# A nanobody against a VRR-NUC domain protein

The target, a VRR-NUC domain-containing protein from Leptotrichiaceae: MNEKSLENKIKKHLKDNKHYYIKTHGSVFGKAGVPDLVACIDGKFIGIELKNPNGKGKISKLQIYNLDAILQSGGCTLLTDNYGDYIDFYNEITKKN

The starting nanobody: QVQLVESGGGLVQAEGSLRLSCLVSGDLFKFATLGWYRQAPGKQREFVARIDLLGVIRYADSVRGRFTISKDNSKKTLYLQMGSLQPEDTAVYYCRLKAAGDYWGQGTQVTVSS

Predicted complex (target, then binder):
């Protein structure tokens, strides 16, 4: 599964579950290296960085910076190259105690 | 980009203790599910413990109560404190990092004598 197909599956899952999300499109004023998707799931700020599963998707220093800023702010982050990891992450963040 | 270096294995008598360490290079430590797996001779590799992206800790039933997984983000190090060791805990122990990729250490041998 390539990165675009992975993104589309995740966007469909978010849409089907009625979660607000924004697909970032490269040129974002004031911030470079933002996660590919930003979502609000059960009141949590979620940053999702997607990589090509062919194993060549390096993560840039700006991408690391943004993911860390989300974590420091109390949000959640996912860095993944496959849909199964997204589903496991989603199930954990939506789990009720 | 990611290298995992395990240490702390060795020979220990039954009921003894060992502490395994896994030093992780690179920038993915904080953004990954981190875990320990083990493989005994003639067996498939099995799950031991993990810390997920939300900090939730899980253990295999066979080690719950005896082993403790922890991590130190500042040192980029994952730990496994193993107590009340038994001969059946004898295995090669592997550190795993899962993010946008699946990374394993080379393993460290733990041998528990009776």
């Amino acid at each position: 599964m390539n990165e675009k197909s992975l993104e589309n599956k995740i966007k469909k899952h978010l849409k089907d579950n009625k979660h607000y999300y924004i697909k970032t499109h490269g040129s974002v004023f004031g911030k470079a290296g933002v996660p590919d998707l930003v979502a609000c799931i059960d009141g949590k700020f979620i940053g999702i960085e997607l990589k090509n599963p062919n194993g060549k998707g390096k993560i840039s220093k700006l991408q690391i910076y943004n993911l860390d800023a989300i974590l420091q702010s109390g949000g959640c982050t996912l860095l993944t190259d496959n849909y199964g990891d997204y589903i496991d992450f989603y199930n954990e963040i939506t789990k009720k105690n | 980009q990611v290298q995992l270096v395990e240490s702390g294995g060795g020979l220990v008598q039954a009921e003894g203790s060992l502490r395994l360490s896994c030093l992780v290079s690179g920038d993915l430590f904080k953004f990954a599910t981190l875990g320990w797996y083990r493989q005994a001779p003639g067996k498939q590799r099995e799950f031991v413990a993990r810390i997920d992206l939300l900090g939730v800790i899980r253990y295999a039933d066979s080690v719950r109560g005896r082993f403790t997984i922890s991590k130190d983000n500042s040192k980029k190090t994952l730990y496994l404190q193993m107590g009340s060791l038994q001969p059946e805990d004898t295995a090669v122990y592997y550190c795993r990092l899962k993010a946008a990729g699946d990374y394993w250490g080379q393993g460290t041998q733990v041998t528990v004598s009776s």

The site has a target helix carrying I64, L67, D68 and L71, a strand running from T77 to T80, and a second helix where F89 lies among acidic D85, D88 and E92. All structures and binding effects here come from prediction, not laboratory measurement.

Numbering is sequential along each chain, without an antibody scheme. Edited positions belong to the binder, and the residues they touch belong to the target. Each round starts from the running best and is compared with it.

## The binding loops along the helices and strand

Round 1 changes D to H at position 27 in CDR1 and D to E at position 52 in CDR2. D27 rests against I64, while D52 sits near the like-charged E92. Predicted affinity decreases sharply. No reliable pose emerges, leaving the cause open.

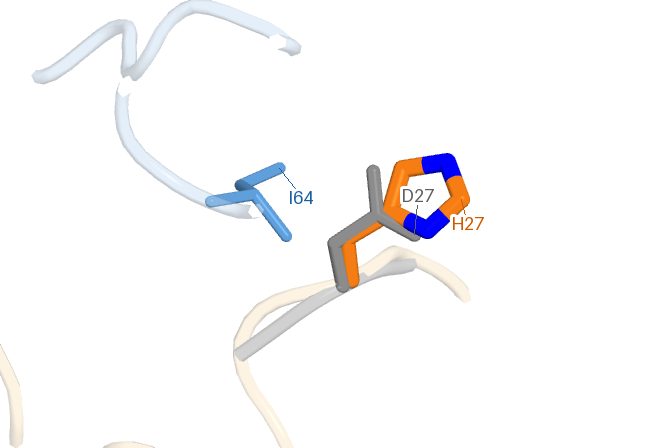
D to H at position 27 beside target I64, with the old side chain gray, the new one orange and target residues blue. Each close-up shows one of several predicted models, with close polar atoms joined by dashes; the description keeps to bonds found in a majority of the models.

Round 2 pairs D to E at position 27, against I64, with A to L at position 99 in CDR3, against L79. Computed binding goes far down. The model cannot place this variant confidently, so neither larger side chain can be singled out.

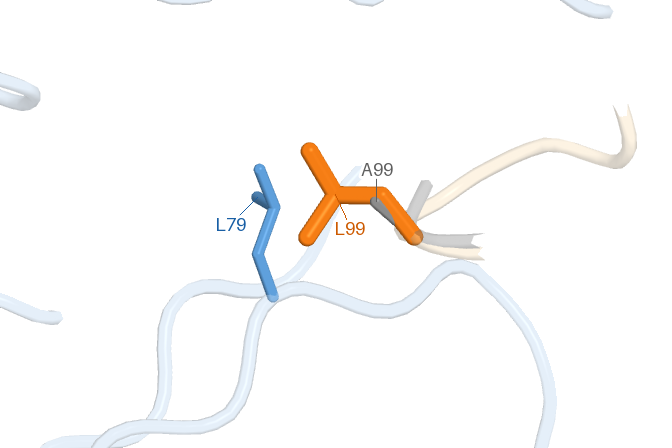
A to L at position 99 near target L79, overlaid on the earlier pose.

In round 3, the edits are F to W at position 31 and K to Y at position 98. F31 in CDR1 covers I64, L67, D68 and L71, and K98 forms a salt bridge with D85. The predicted effect is strongly negative. With no dependable pose, crowding and the lost charge are only possible explanations.

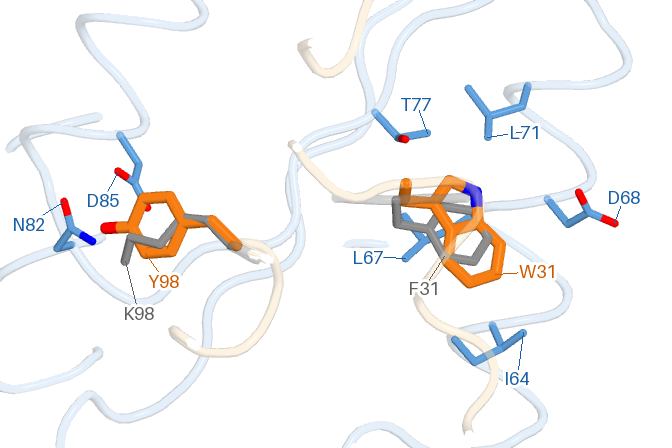
F to W at position 31 and K to Y at position 98, overlaid on the earlier pose near target L67, L71 and D85.

Round 4 introduces A to F at position 99 and A to P at position 100. Both alanines touch L79; A100 also meets K51 and T80 and hydrogen-bonds to L79, backbone to backbone. Predicted affinity decreases. F99 shifts to L78, and P100 keeps only its packing against L79. Proline cannot donate a backbone hydrogen bond, which may matter in this setting.

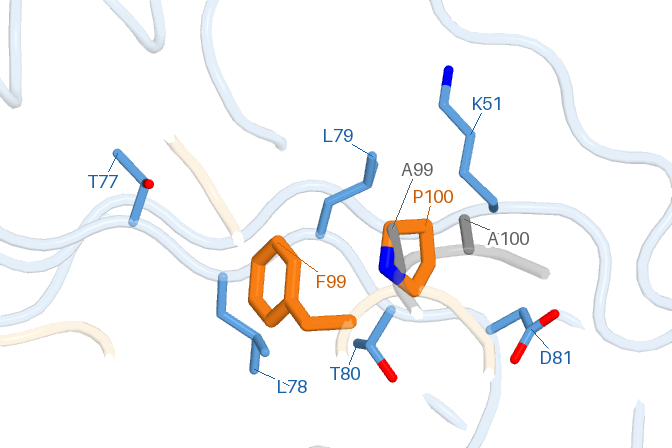
A to F at position 99 and A to P at position 100 beside target L78, L79 and T80.

Round 5 combines I to E at position 57, K to R at position 98 and A to P at position 100. I57 has no lasting contact, K98 pairs with D85, and A100 lies along the strand. Computed binding goes down steeply, and the pose is too uncertain to explain why.

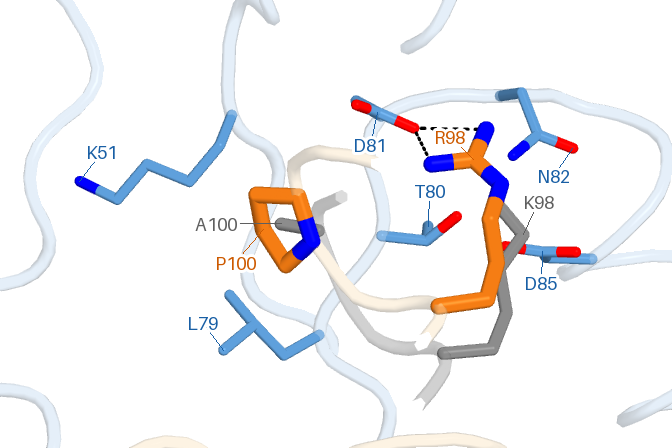
K to R at position 98 and A to P at position 100 near target L79 and D85.

Round 6 makes T to K at position 33 and L to N at position 53. T33 has no regular partner, while L53 lies against L78 and F89. The predicted effect is positive, and this becomes the running best. K33 forms salt bridges with D85 and D88, and N53 hydrogen-bonds to the T77 backbone. Both suit their surroundings, a cation among acids and an amide beside a strand, so either may contribute.

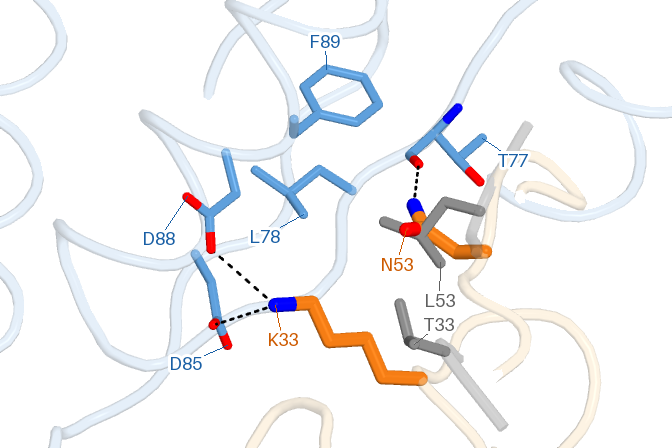
T to K at position 33 and L to N at position 53 near target T77, D85 and D88.

Round 7 brings D to T at position 27 and V to I at position 56. D27 now pairs with K61 as well as touching I64, and V56 leans on E92. Predicted affinity decreases greatly. No trustworthy pose remains to show whether the lost charge or the added bulk matters.

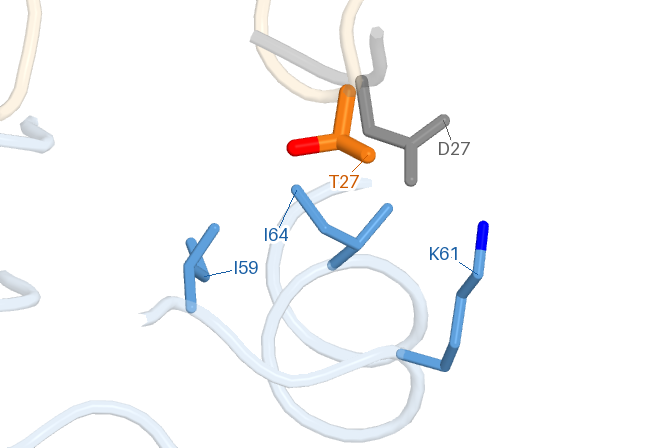
D to T at position 27, overlaid on the earlier pose near target K61 and I64.

## CDR3 and the acidic helix

Round 8 changes K to R at position 98, which pairs with D85, and A to P at position 99, which touches L79. Computed binding goes up, and both edits are kept. R98 bridges D81 and D85, P99 lies along L79, T80 and D81, and the binder's G101 gains a backbone hydrogen bond with target G57. Arginine's broad charged group and proline's rigidity may together seat the loop.

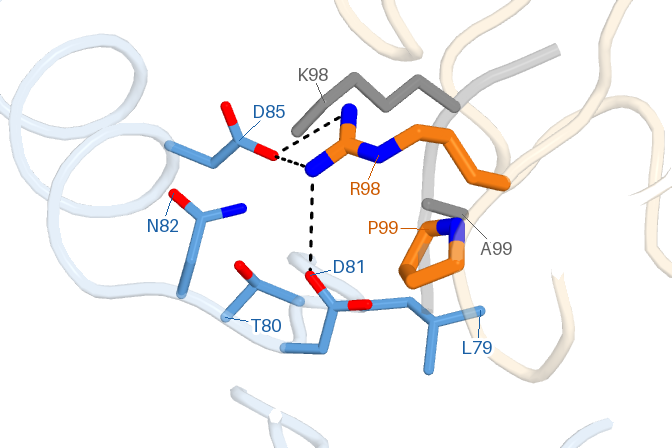
K to R at position 98 and A to P at position 99 beside target L79, D81 and D85.

Round 9 tests L to F at position 54, V to E at position 56 and D to L at position 102. L54 contacts F89 and E92, V56 contacts E92, and D102 grazes G55. The predicted effect is heavily negative. F54 also reaches D88, and L102 stays marginal. E56 sits close to D88 and E92, making charge repulsion a plausible contributor.

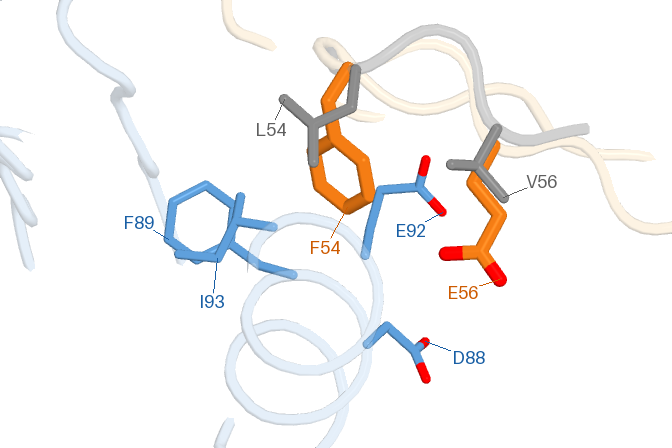
L to F at position 54 and V to E at position 56 near target D88, F89 and E92.

In round 10, the edits are R to K at position 98, which bridges D81 and D85, and P to Y at position 99, which spans L79 to D81. Predicted affinity decreases substantially, and the running best stands. K98 keeps only D81. Y99 retains L79 and hydrogen-bonds to the G57 backbone, while the binder's G101 loses its own bond there, suggesting a displaced loop.

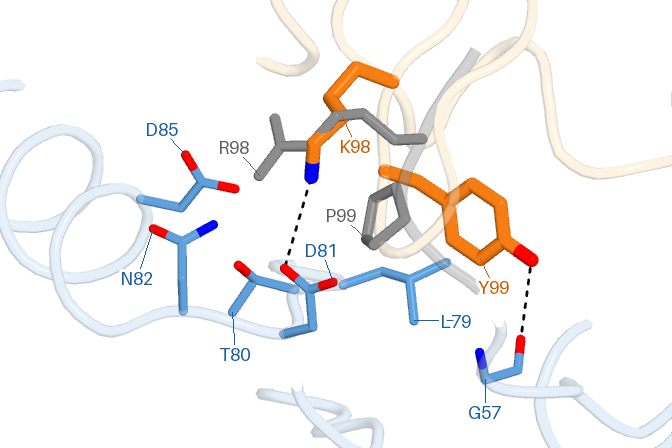
R to K at position 98 and P to Y at position 99 near target G57, L79, D81 and D85.

## CDR1 and CDR2 on the hydrophobic patches

Round 11 makes F to Y at position 31, N to R at position 53 and L to R at position 54. F31 touches L67, D68, L71 and L79, N53 bonds to T77, and L54 meets F89 and E92. Computed binding goes far down. No convincing pose results, though polar groups may be costly on these largely nonpolar patches.

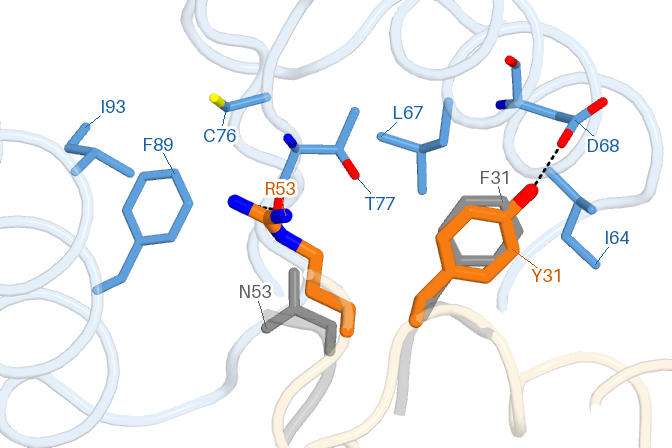
F to Y at position 31 and N to R at position 53 near target L67, D68, T77 and F89.

Round 12 shrinks side chains at those patches, with F to L at position 31 and L to A at position 54. The predicted effect is negative. L31 touches only I64 and L67, and A54 only F89, so reduced packing is a likely cause.

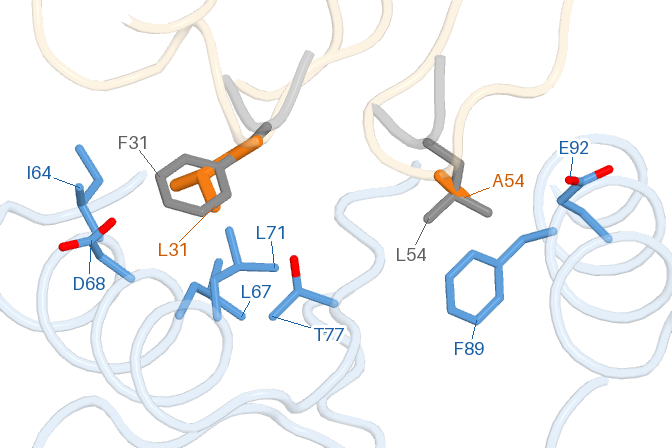
F to L at position 31 and L to A at position 54 near target I64, L67 and F89.

Round 13 takes D to Y at position 27, against I64, and F to I at position 31, chiefly against the same helix. Predicted affinity decreases sharply. Y27 still meets I64, but I31 touches I64 and L79 while losing L67, D68 and L71. A branched side chain may cover this surface less well than a flat ring.

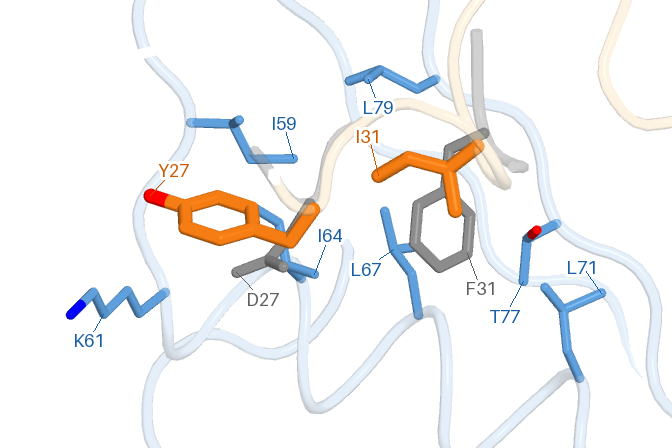
D to Y at position 27 and F to I at position 31 near target I64, L67, L71 and L79.

Round 14 changes L to F at position 54, against F89 and E92, and V to N at position 56, against E92. Computed binding goes down. F54 adds L78 and D88, whereas N56 hardly reaches E92. The contacts do not clearly explain the loss.

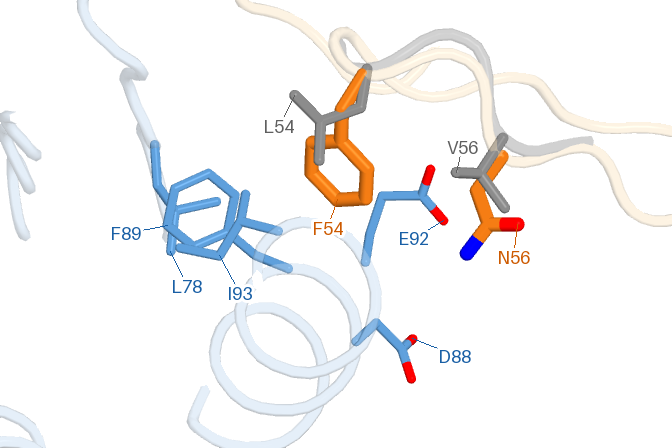
L to F at position 54 and V to N at position 56 near target L78, F89 and E92.

## CDR2 and its neighbouring loops

Round 15 combines D to N at position 52, L to I at position 54 and A to P at position 100. D52 has no consistent contact, L54 meets F89 and E92, and A100 touches I59 and L79. Predicted affinity increases, and all these edits carry forward. N52 brushes F89, I54 and P100 keep the same partners, and the binder's R50 gains a salt bridge with D88. Removing a negative charge near the acidic helix may help. Unlike in round 4, the replaced alanine has no backbone bond to L79 to lose.

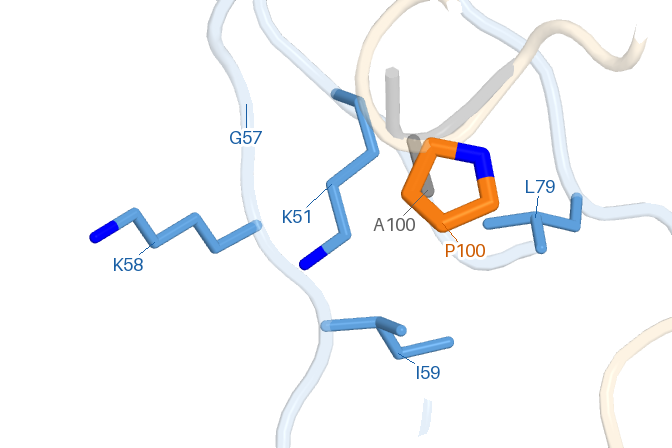
A to P at position 100 near target I59 and L79.

Round 16 tries K to L at position 33, which pairs with D85, and N to K at position 53, which bonds to T77. The predicted effect is strongly negative. L33 scarcely meets D85, while K53 pairs with it and bonds to the L79 backbone. The binder's R98 loses a hydrogen bond to the target P53 backbone and P99 leaves L79, suggesting that relocating the charge disturbs CDR3.

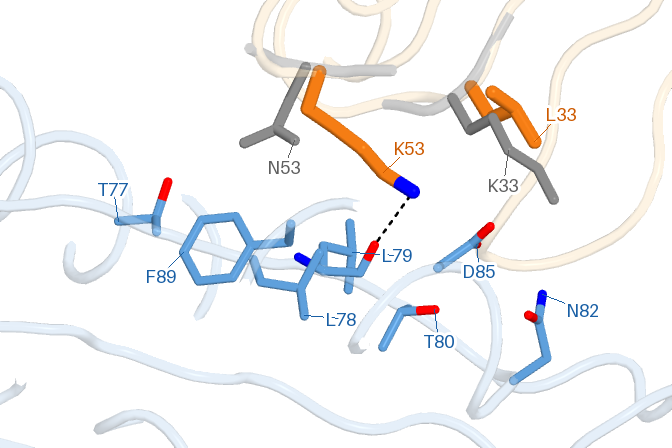
K to L at position 33 and N to K at position 53 near target T77, L79 and D85.

In round 17, the edits are N to F at position 53, the partner of T77, and I to L at position 54, against F89 and E92. Computed binding goes down steeply. F53 packs against L78 and F89, and L54 adds I93, but the T77 bond and the binder's R50 bridge to D88 disappear. Since leucine served at 54 earlier, F53 is the likelier cause.

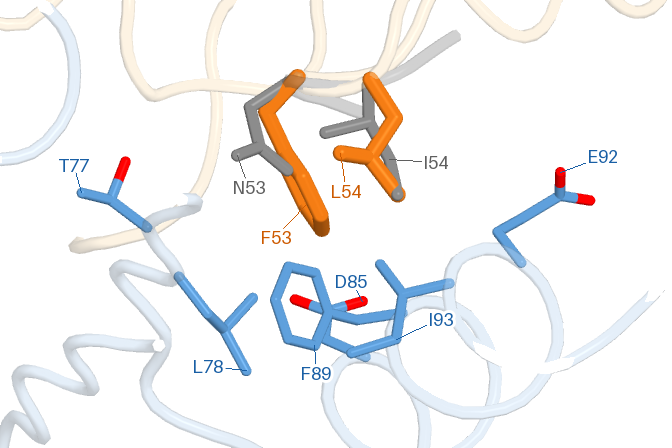
N to F at position 53 and I to L at position 54 near target T77, L78, F89 and I93.

Round 18 makes R to G at position 50, which pairs with D88, and V to F at position 56, which rests on E92. Predicted affinity decreases greatly. G50 has no stable contact and F56 gains no new partner, so the missing salt bridge may be responsible.

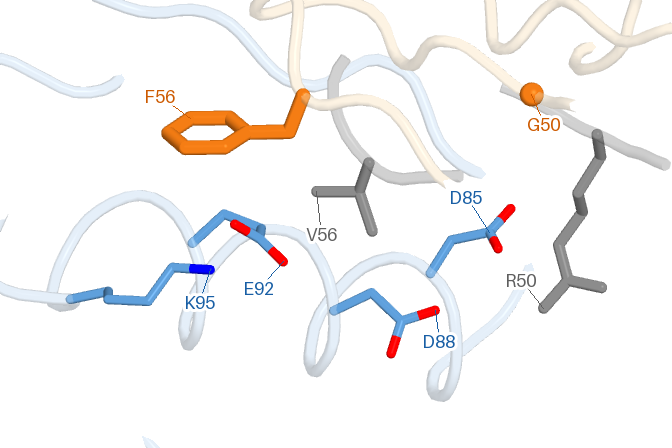
R to G at position 50 and V to F at position 56 near target D88 and E92.

Round 19 joins D to S at position 27, K to R at position 30 and N to F at position 53. D27 touches I64, K30 pairs with D68 and lies on L71, and N53 bonds to T77. The predicted effect is strongly negative. S27 and F53 only skim their partners, and R30 keeps D68 but loses L71. The loss may be shared among these weakened contacts.

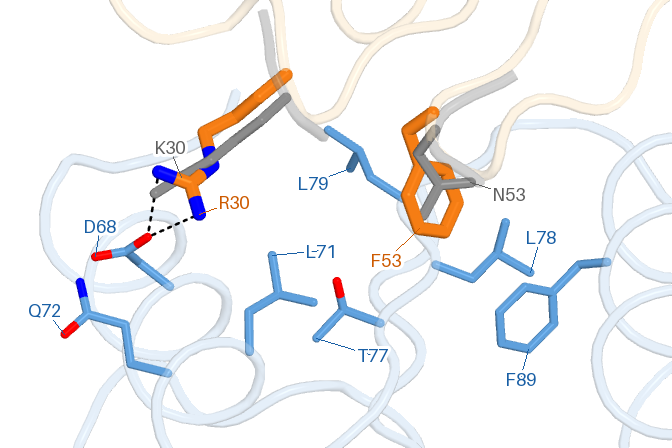
K to R at position 30 and N to F at position 53 near target D68, L71 and T77.

## The complex as a whole

The overall best design carries the edits of rounds 6, 8 and 15. Its predicted affinity is far higher than the starting design's, and its interface is modelled with confidence.

Its sequence: QVQLVESGGGLVQAEGSLRLSCLVSGDLFKFAKLGWYRQAPGKQREFVARINNIGVIRYADSVRGRFTISKDNSKKTLYLQMGSLQPEDTAVYYCRLRPPGDYWGQGTQVTVSS

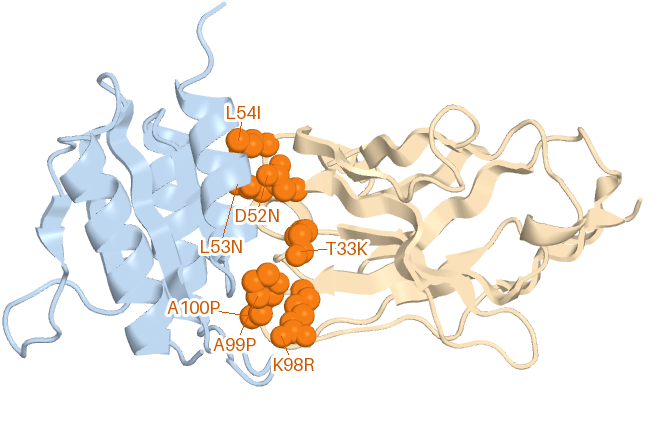
The whole final complex, with the target pale blue, the binder pale orange and side chains that differ from the start as orange spheres.

Because edits always came in groups, the preferences are inferences. The predictions favor positive charge facing the target's acids: binder K30 at D68, K33 at D85, R50 and R58 at D88, and R98 at D81. They favor phenylalanine at 31 over L67 and L71, a small amide at 53 for the T77 backbone, and medium aliphatic side chains at 54 and 56 against F89 and E92. Neutral N52 and prolines at 99 and 100, lying along target L79, belong to the same preferred combination.

They disfavor acidic side chains near D88 and E92, large residues at 53 and 99, and removing the charges at 33 and 50. Every variant replacing binder D27 or F31 is also predicted to bind less well, so both are best retained.